A phenylalanine sits on a loop of the target, a MarR-family transcriptional regulator from Fulvivirga, and all three binding loops (CDRs) of the starting nanobody gather around its ring. Every structure and binding outcome here is a computational estimate, and none has been measured.

Target sequence: MNIFDPLDQNIKKDVKIVAALERISHAFKVLQLREGKDRQLSPIQIQIMFFIQFHAAELCTVSHLAREFDLTKATVSDAVRVLLQKGLVEKTMDSTDSRSYYIKPTVEGQREINNMKDFGMPVLKSLKGLSTDEKNNLLNALFEIIRHLNKAGVISVQRICHNCAFYEKKEGQHFCNLLKSGLADADIRMDCPEFVAGN

Starting nanobody: QVQLQESGGGLVQAGGSLRLSCAASGSTFGLKVFDWDRQAPGKQRELVATILVNGNTAYADSVKGRFTISRDNAKNTVYLQMNSLKPEDTAVYYCNAKLGLYTFLLLSYWGQGTQVTVSS

Folding the sequences together gives this model.
């Protein structure tokens, strides 16, 4: 594909958008590595700590975390072992399966997460120059990209409202049957704690 | 857009009990992770108790067995039951609600605090 071909003007814009997303992804990696270096934690270790603090116990197994982050069970197991050794997480036995356990943060792990709360702020601050309409359009476009990547199998797990059993679209409006209310673009959740698959 | 209001603090004699409340209002959907922190005069703020998404709790060693955190989801209210109070429990107690934005951002919402004073 020659991006200078006049017949490919929409493809030229699409290529620039993809390149911009790649540069943003690089910024995420830089920020995660900087935060982890100061705390002797790898990026995946930080991600696991954030994830288990805010998700239900059944999502906090090595098997689910591997699916969640699109990594091998061995890679996740190694990361969890380090977190256990550092006293930042602990195992909770599954009452129905003695070979299964959930991972939860310790008080020390929670303290560490609280101390990391600002490392993502440069990305959040970069949005301040955008109007409300620009943010809404960007958010909707990003939701559609993520949904397509999930359907294509690149992202294994996605708990976005659009995929939720409680979601429906009424006359062009997003609606949540759990909340029994319409959802503005800003109300659409990418990681809803009440998510139920089935849409 | 979340506001937290603590209540229930006060003066109590050693060995007594207090129950703190933290009422959450505003955009509270999915807000399930709460901490109680405290700060005594001249000391750093410390995490006292937490309640997690599934209702599991954790406590600082200094309060284990004496303090109990609980949540009433219907009222969007979190409680701290404090029993067998000691003079060293004297502090301003802060409610903190936490919202994780996947694995990169954490938003914290803090109340204004409520004073607990335990006399000997």
């Amino acid at each position: 594909m020659n991006i200078f071909d006049p017949l490919d003007q929409n493809i030229k814009k699409d290529v620039k958008i993809v390149a911009a997303l790649e540069r943003i992804s690089h910024a995420f990696k830089v920020l995660q590595l900087r935060e982890g270096k100061d705390r002797q934690l790898s990026p995946i270790q930080i991600q696991i700590m954030f994830f288990i603090q805010f998700h239900a116990a059944e999502l906090c197994t090595v098997s689910h975390l591997a699916r969640e982050f699109d990594l091998t069970k061995a890679t996740v197991s190694d990361a969890v072992r380090v977190l256990l050794q550092k006293g930042l997480v602990e195992k909770t036995m599954d009452s129905t399966d003695s070979r299964s356990y959930y991972i939860k943060p310790t008080v020390e792990g929670q303290r560490e997460i609280n101390n990391m709360k600002d490392f993502g702020m440069p990305v959040l601050k970069s949005l301040k120059g955008l109007s409300t309409d620009e943010k809404n359009n960007l958010l909707n476009a990003l939701f559609e990209i993520i949904r397509h990547l999930n359907k294509a199998g690149v992202i294994s797990v996605q708990r976005i409202c659009h995929n939720c059993a409680f979601y429906e679209k009424k006359e062009g409006q997003h609606f949540c049957n759990l909340l029994k209310s319409g959802l503005a673009d800003a109300d659409i959740r990418m990681d809803c704690p009440e998510f139920v698959a089935g849409n | 857009q979340v506001q937290l209001q603590e209540s229930g603090g006060g003066l109590v004699q050693a060995g007594g009990s207090l129950r703190l409340s933290c009422a959450a209002s505003g955009s509270t959907f999915g807000l399930k992770v709460f901490d109680w922190d405290r700060q005594a005069p001249g000391k750093q703020r410390e995490l006292v108790a937490t309640i997690l998404v599934n209702g599991n709790t954790a406590y600082a060693d200094s309060v284990k067995g004496r303090f109990t955190i609980s949540r009433d989801n219907a009222k969007n209210t979190v409680y701290l039951q404090m029993n067998s109070l000691k003079p060293e429990d004297t502090a301003v107690y802060y409610c903190n609600a936490k919202l994780g934005l996947y694995t990169f951002l954490l938003l914290s919402y803090w109340g204004q605090g409520t004073q607990v004073t335990v006399s000997s």

Numbering runs sequentially along each chain, without an antibody scheme, and that phenylalanine is target Phe54. The binder's CDR3 also lies against the target's helices, placing its own Phe104 in a largely hydrophobic patch. Each step modifies the current lead, the best design so far, which at first is the starting nanobody.

Step 1 is L52Q+G100A+T103V, which our model estimates sharply diminishes binding. In CDR2, Gln52 trades leucine's contact with target Pro105 for packing and a hydrogen bond to the backbone of target Gln53. In CDR3, Ala100 presses on target Phe54, which glycine only grazed, and Val103 keeps threonine's neighbors but lacks its hydroxyl. The binder shifts, and its Leu106 leaves target Phe54 and Lys117. The blame cannot be apportioned, and all three substitutions are dropped.

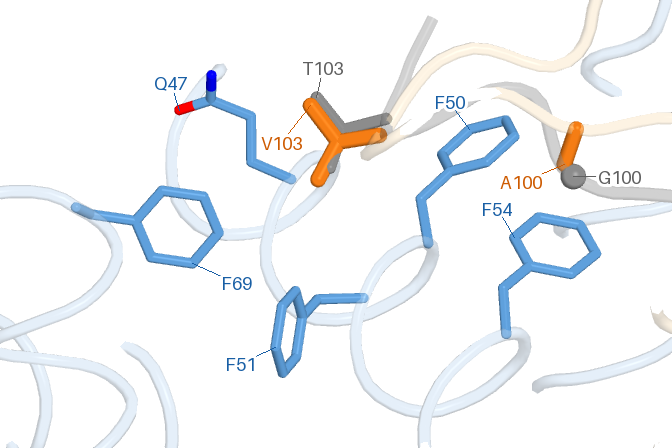
T103V+G100A, with old side chains in gray, new ones in orange, and target Gln47, Phe50, Phe51, Phe54 and Phe69 in blue. These views use one predicted model apiece and draw its polar contacts as dashes; the text goes by what most predictions agree on, which may be fewer bonds.

In step 2, the T28I+L99E variant's predicted engagement with the target intensifies. Position 28 in CDR1 has no stable contact before or after, and position 99 in CDR3 still only brushes target Phe54, so neither directly explains the gain. Elsewhere, binder Val33 and Leu52 pick up target Gln53, and binder Asn54 meets target Ala56, which may reflect better-seated loops. This variant becomes the current lead.

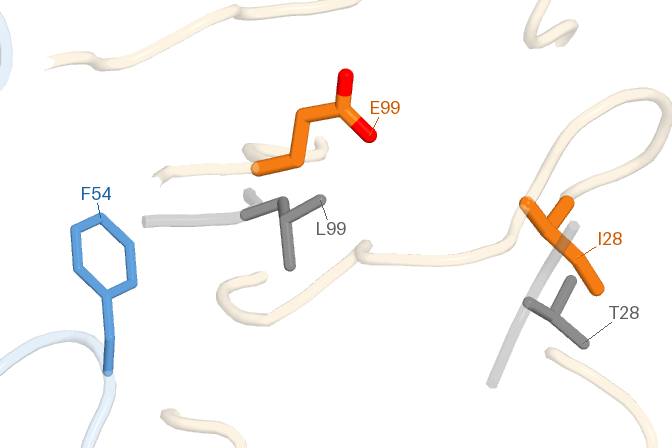
T28I+L99E, shown with target Phe54.

Step 3 is V33Y, and the bottom line is far poorer predicted binding. Val33 of CDR1 rests against target Gln53 and Phe54, whereas the tyrosine variant cannot be placed reliably on the target. A plausible inference is that the ring is too bulky for a space that suits valine. Val33 stays.

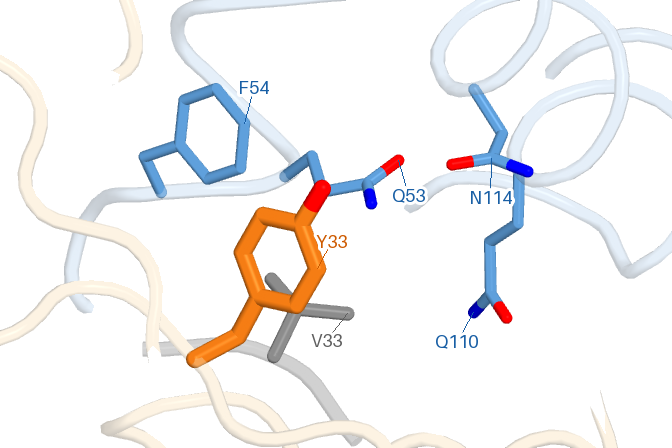
V33Y, shown with target Gln53, Phe54, Gln110 and Asn114.

For step 4, our model suggests that E99V+T103G severely hinders recognition of the target. In the current lead, Thr103 nestles among target Gln47, Phe51 and Phe69, while Glu99 skims target Phe54. The variant has no dependable modelled arrangement to inspect. Glycine removes a packed side chain and may loosen CDR3, but the charge lost at 99 could also matter. Neither substitution is kept.

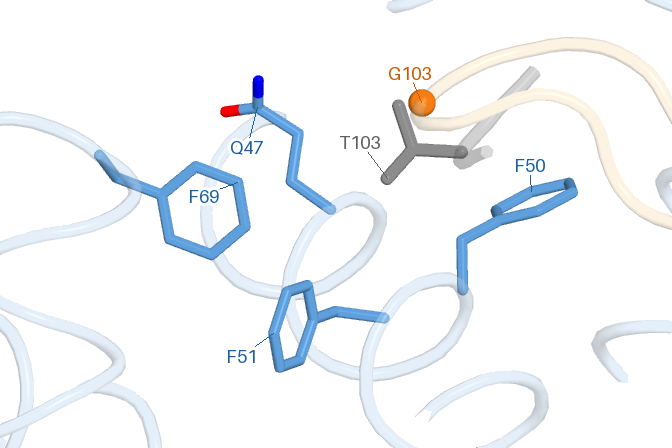
T103G, shown with target Gln47, Phe50, Phe51 and Phe69.

Step 5 brings G30R+K32L+S108D, which our model estimates boosts binding. Where glycine had no steady partner, Arg30 in CDR1 lies against target Leu178 and Leu179, a reminder that arginine's long side chain can pack as well as carry charge. Neighboring binder Leu31 gains target Leu179, Cys192 and Glu194, while position 32 has no lasting contact either way.

In CDR3, Asp108 reaches target Lys117, a suitable partner for an acid and one that serine did not engage. Together these gains seem to outweigh binder Tyr102 losing target Phe51 and Glu68. All three substitutions enter the current lead.

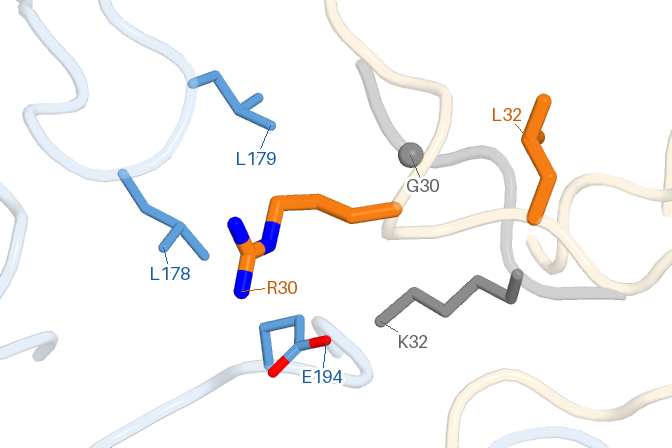
G30R+K32L, with the old binder superimposed on the new pose, near target Leu178, Leu179 and Glu194.

With I28Y+V33H+T103S in step 6, engagement with the target is expected to fade. Binder Tyr28 improves on isoleucine's glancing contact, packing against target Leu179 and hydrogen-bonding to target Asp187. However, binder His33 only grazes target Gln53 and Phe54, and binder Ser103 loses threonine's snug fit against target Gln47. The new contacts apparently fail to repay the loosened ones, and the current lead stands.

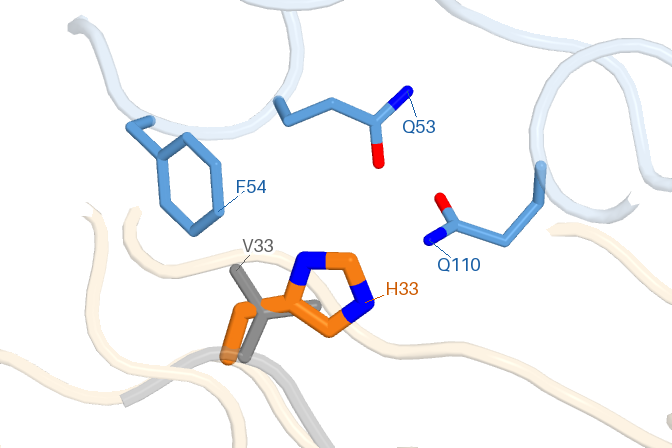
V33H, shown with target Gln53, Phe54 and Gln110.

The bottom line on step 7, S27P+Y59R, is that predicted binding is essentially unaffected. Pro27 in CDR1 settles against target Ser181, which serine touched lightly, and Arg59 in CDR2 is as marginal to target Val107 as tyrosine was. Both positions appear peripheral, and the pair is set aside.

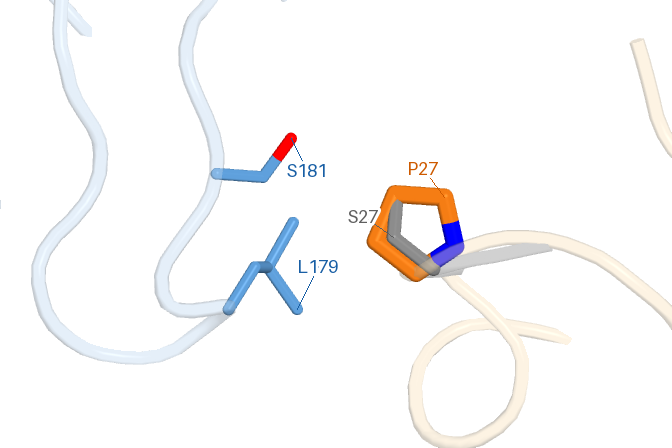
S27P, shown with target Leu179 and Ser181.

In step 8, our model suggests that L52Y+E99D has little effect on recognition. Binder Tyr52 retains leucine's contacts with target Gln53 and Pro105 and adds a hydrogen bond to target Gln110. Binder Glu99 by now forms a salt bridge with target Arg189, which the shorter aspartate preserves. Binder Asp108 slips off target Lys117, so gains and losses may cancel. The current lead is unchanged.

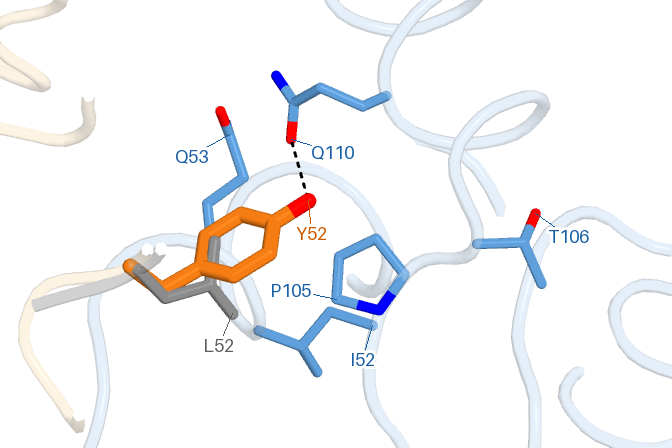
L52Y, shown with target Gln53, Pro105 and Gln110.

Step 9 is S27A+R30K, which our model estimates leaves binding about the same. Neither new side chain holds a stable contact, so Arg30's packing against target Leu178 and Leu179 disappears, and binder Leu31 disengages too. Meanwhile, binder Val53 and Lys98 gain target Phe54, and the lysine hydrogen-bonds to target Asn114, perhaps in compensation. Ser27 and Arg30 remain.

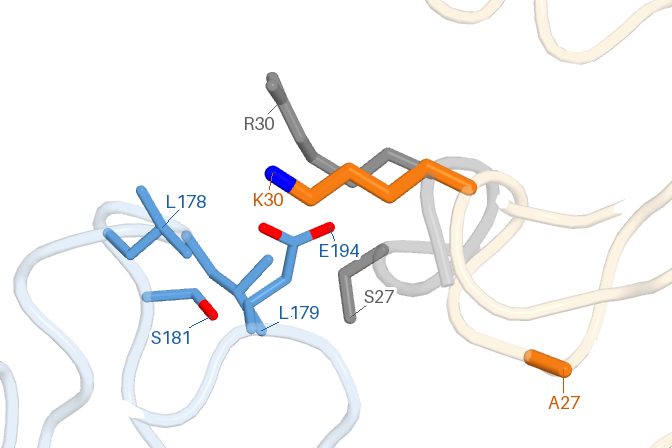
R30K+S27A, shown with target Leu178, Leu179, Ser181 and Glu194.

In step 10, the N56S variant's modelled engagement remains steady. Asn56 in CDR2 leans on target Lys104, and the shorter serine gives up that contact, which suggests it contributes little. The current lead keeps asparagine.

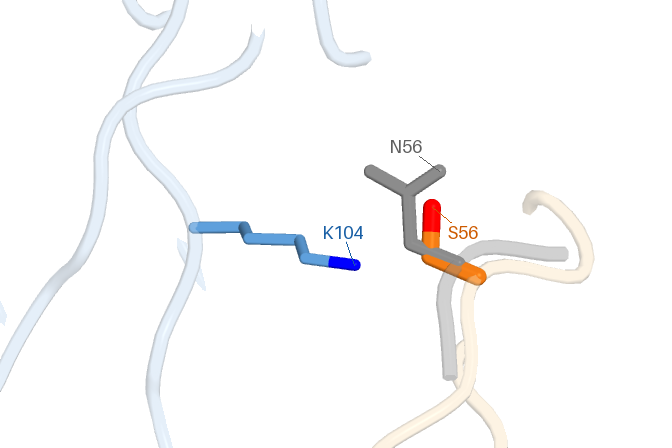
N56S, shown with target Lys104.

Step 11 combines V33Y+T57E+G100Y, and the bottom line is much poorer computed binding. Binder Tyr33 contacts target Phe54 and Pro193 but abandons valine's partner Gln53. Binder Tyr100 spreads over target Phe54, His55 and Asp191, where glycine made scant contact. In CDR2, position 57 loses its backbone hydrogen bond to target Lys104, and Leu52 leaves target Pro105. The added rings may win local contacts while prying other parts of the interface apart. All three are discarded.

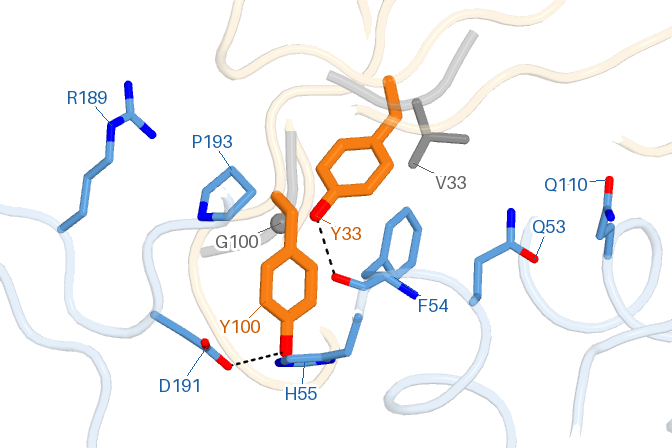
V33Y+G100Y, shown with target Gln53, Phe54, His55, Asp191 and Pro193.

For step 12, our model suggests that I28T+V53P+N56D hardly affects recognition. Binder position 28 still skims target Leu179. In CDR2, Pro53 surrenders valine's packing against target Pro193 and Glu194, while Asp56 keeps target Lys104 and adds a hydrogen bond to the target's Tyr102. This looks like an even exchange, and it is not carried forward.

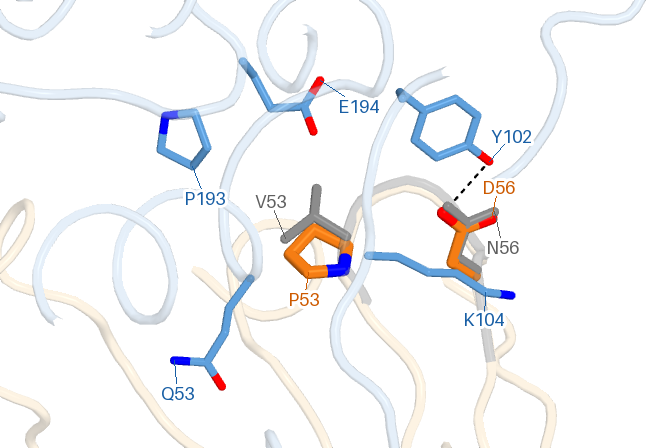
N56D+V53P, shown with target Gln53, Tyr102, Lys104, Pro193 and Glu194.

Step 13 is V33W, which our model estimates diminishes binding. Tryptophan contacts target Gln53 and Phe54 as valine does, but binder Leu106 loses its hold on that phenylalanine. Together with the tyrosine and histidine variants, this suggests that an aromatic ring fits poorly here, even when it reaches the same partners. Valine is retained.

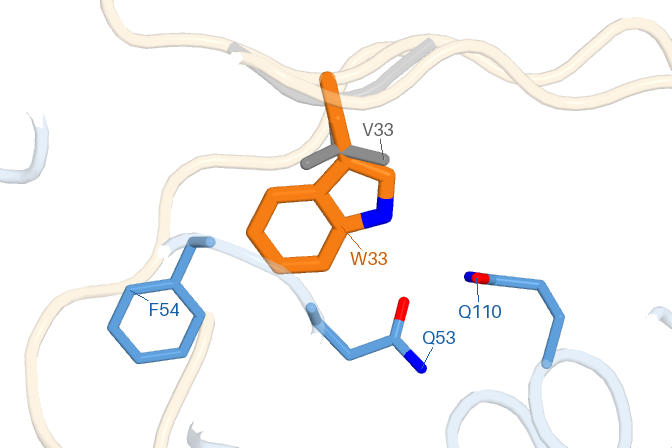
V33W, shown with target Gln53, Phe54 and Gln110.

In step 14, the L101F variant's engagement is predicted to intensify. Neither leucine nor phenylalanine at this CDR3 position contacts the target consistently. The changes are next door: binder Tyr102 recovers target Phe51 and its hydrogen bond to target Glu68, and binder Thr103 gains a hydrogen bond to target Gln47. The ring may act indirectly, favoring a loop shape that presents these neighbors well. Phe101 joins the current lead.

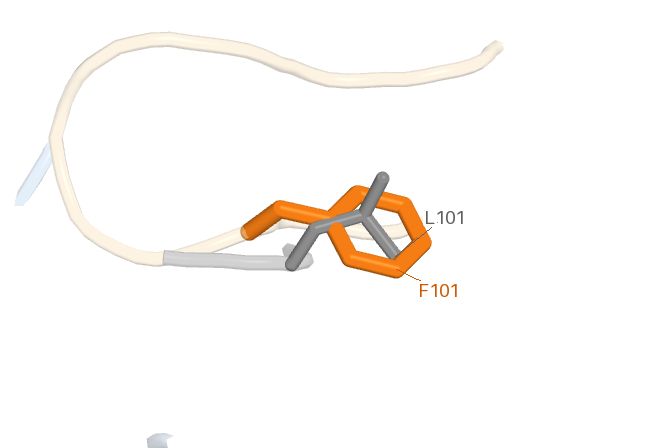
L101F, with no target residue near enough to be drawn.

The bottom line on step 15, I28R+T57K, is that modelled binding barely moves. Binder Arg28 loses isoleucine's faint contacts with target Leu179 and Arg189. Binder Lys57 preserves threonine's hydrogen bond to target Lys104, plausibly because it is a backbone bond that needs no hydroxyl. Neither is adopted.

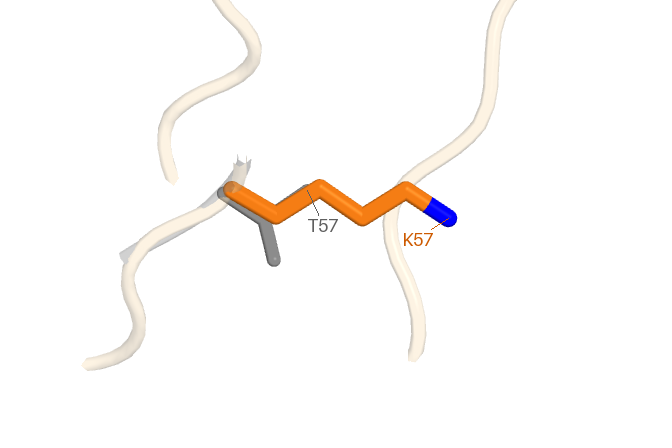
T57K, with no target residue near enough to be drawn.

In step 16, our model suggests that I28T leaves recognition much as it is. Threonine, the binder's original residue, brushes target Leu179 and Arg189 just as isoleucine does. This hints that L99E mattered more in step 2, although the surrounding sequence has since changed. Ile28 stays.

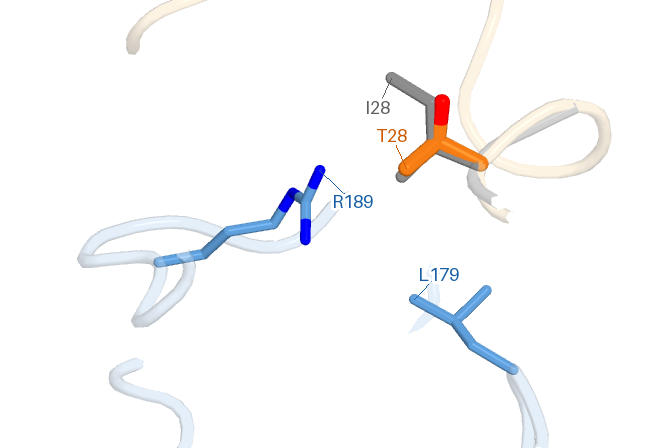
I28T, shown with target Leu179 and Arg189.

Step 17 is L52Q, which our model estimates does not appreciably change binding. Glutamine keeps leucine's contacts with target Gln53 and Pro105 and hydrogen-bonds to target Gln110, while binder Thr50 loses its own bond to that residue. One bond seems simply to replace another. That tolerance points toward the CDR3 substitutions, or the combination, as the trouble in step 1, though the background differs. Leu52 is kept.

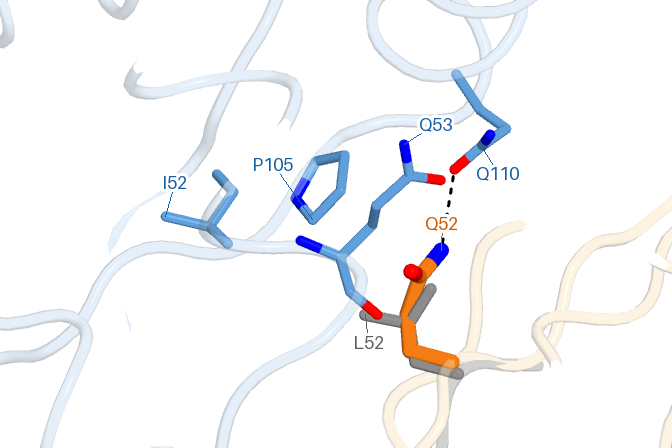
L52Q, shown with target Ile52, Gln53, Pro105 and Gln110.

The best design overall comes from step 14 and carries T28I+G30R+K32L+L99E+L101F+S108D. It is predicted to bind far better than the starting nanobody, and its interface is modelled with confidence.

Final nanobody: QVQLQESGGGLVQAGGSLRLSCAASGSIFRLLVFDWDRQAPGKQRELVATILVNGNTAYADSVKGRFTISRDNAKNTVYLQMNSLKPEDTAVYYCNAKEGFYTFLLLDYWGQGTQVTVSS

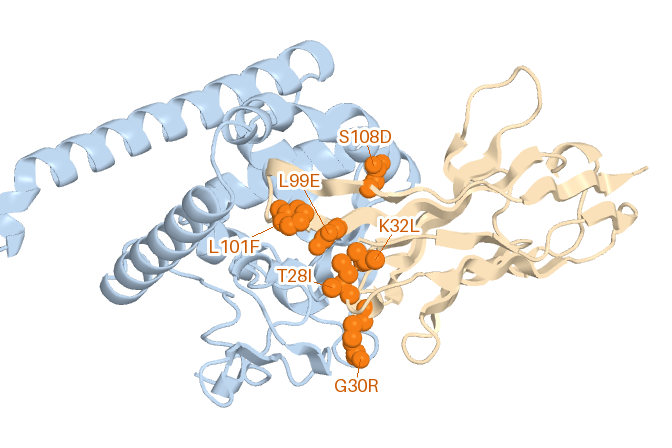
The whole final complex, with the target in pale blue, the binder in pale orange and side chains that differ from the start as orange spheres.

Against this target, the predictions favor a CDR3 that pairs hydrophobic packing with well-placed hydroxyls. Binder Phe104 sits among target Phe28, Leu31, Phe119 and Val123, with binder Leu105 and Leu106 extending the nonpolar surface. Binder Tyr102 and Thr103 hydrogen-bond to target Glu68 and Gln47, apparently supported by phenylalanine at 101. Positions 102 and 104 to 106 are never varied, so their importance is inferred from contacts alone.

Around that core, the predictions favor a compact valine at binder position 33, against target Gln53 and Phe54, and acids at 99 and 108, facing target Arg189 and Lys117. Binder Arg30 and Leu31 cover the surface around target Leu179 and Glu194, although those contacts appear replaceable. Binder positions 27, 28, 52, 56 and 59 each tolerate some change. The substitutions to avoid are aromatic rings at 33 and, less certainly because they occur only in combinations, larger residues in place of Gly100 or replacements for Thr103.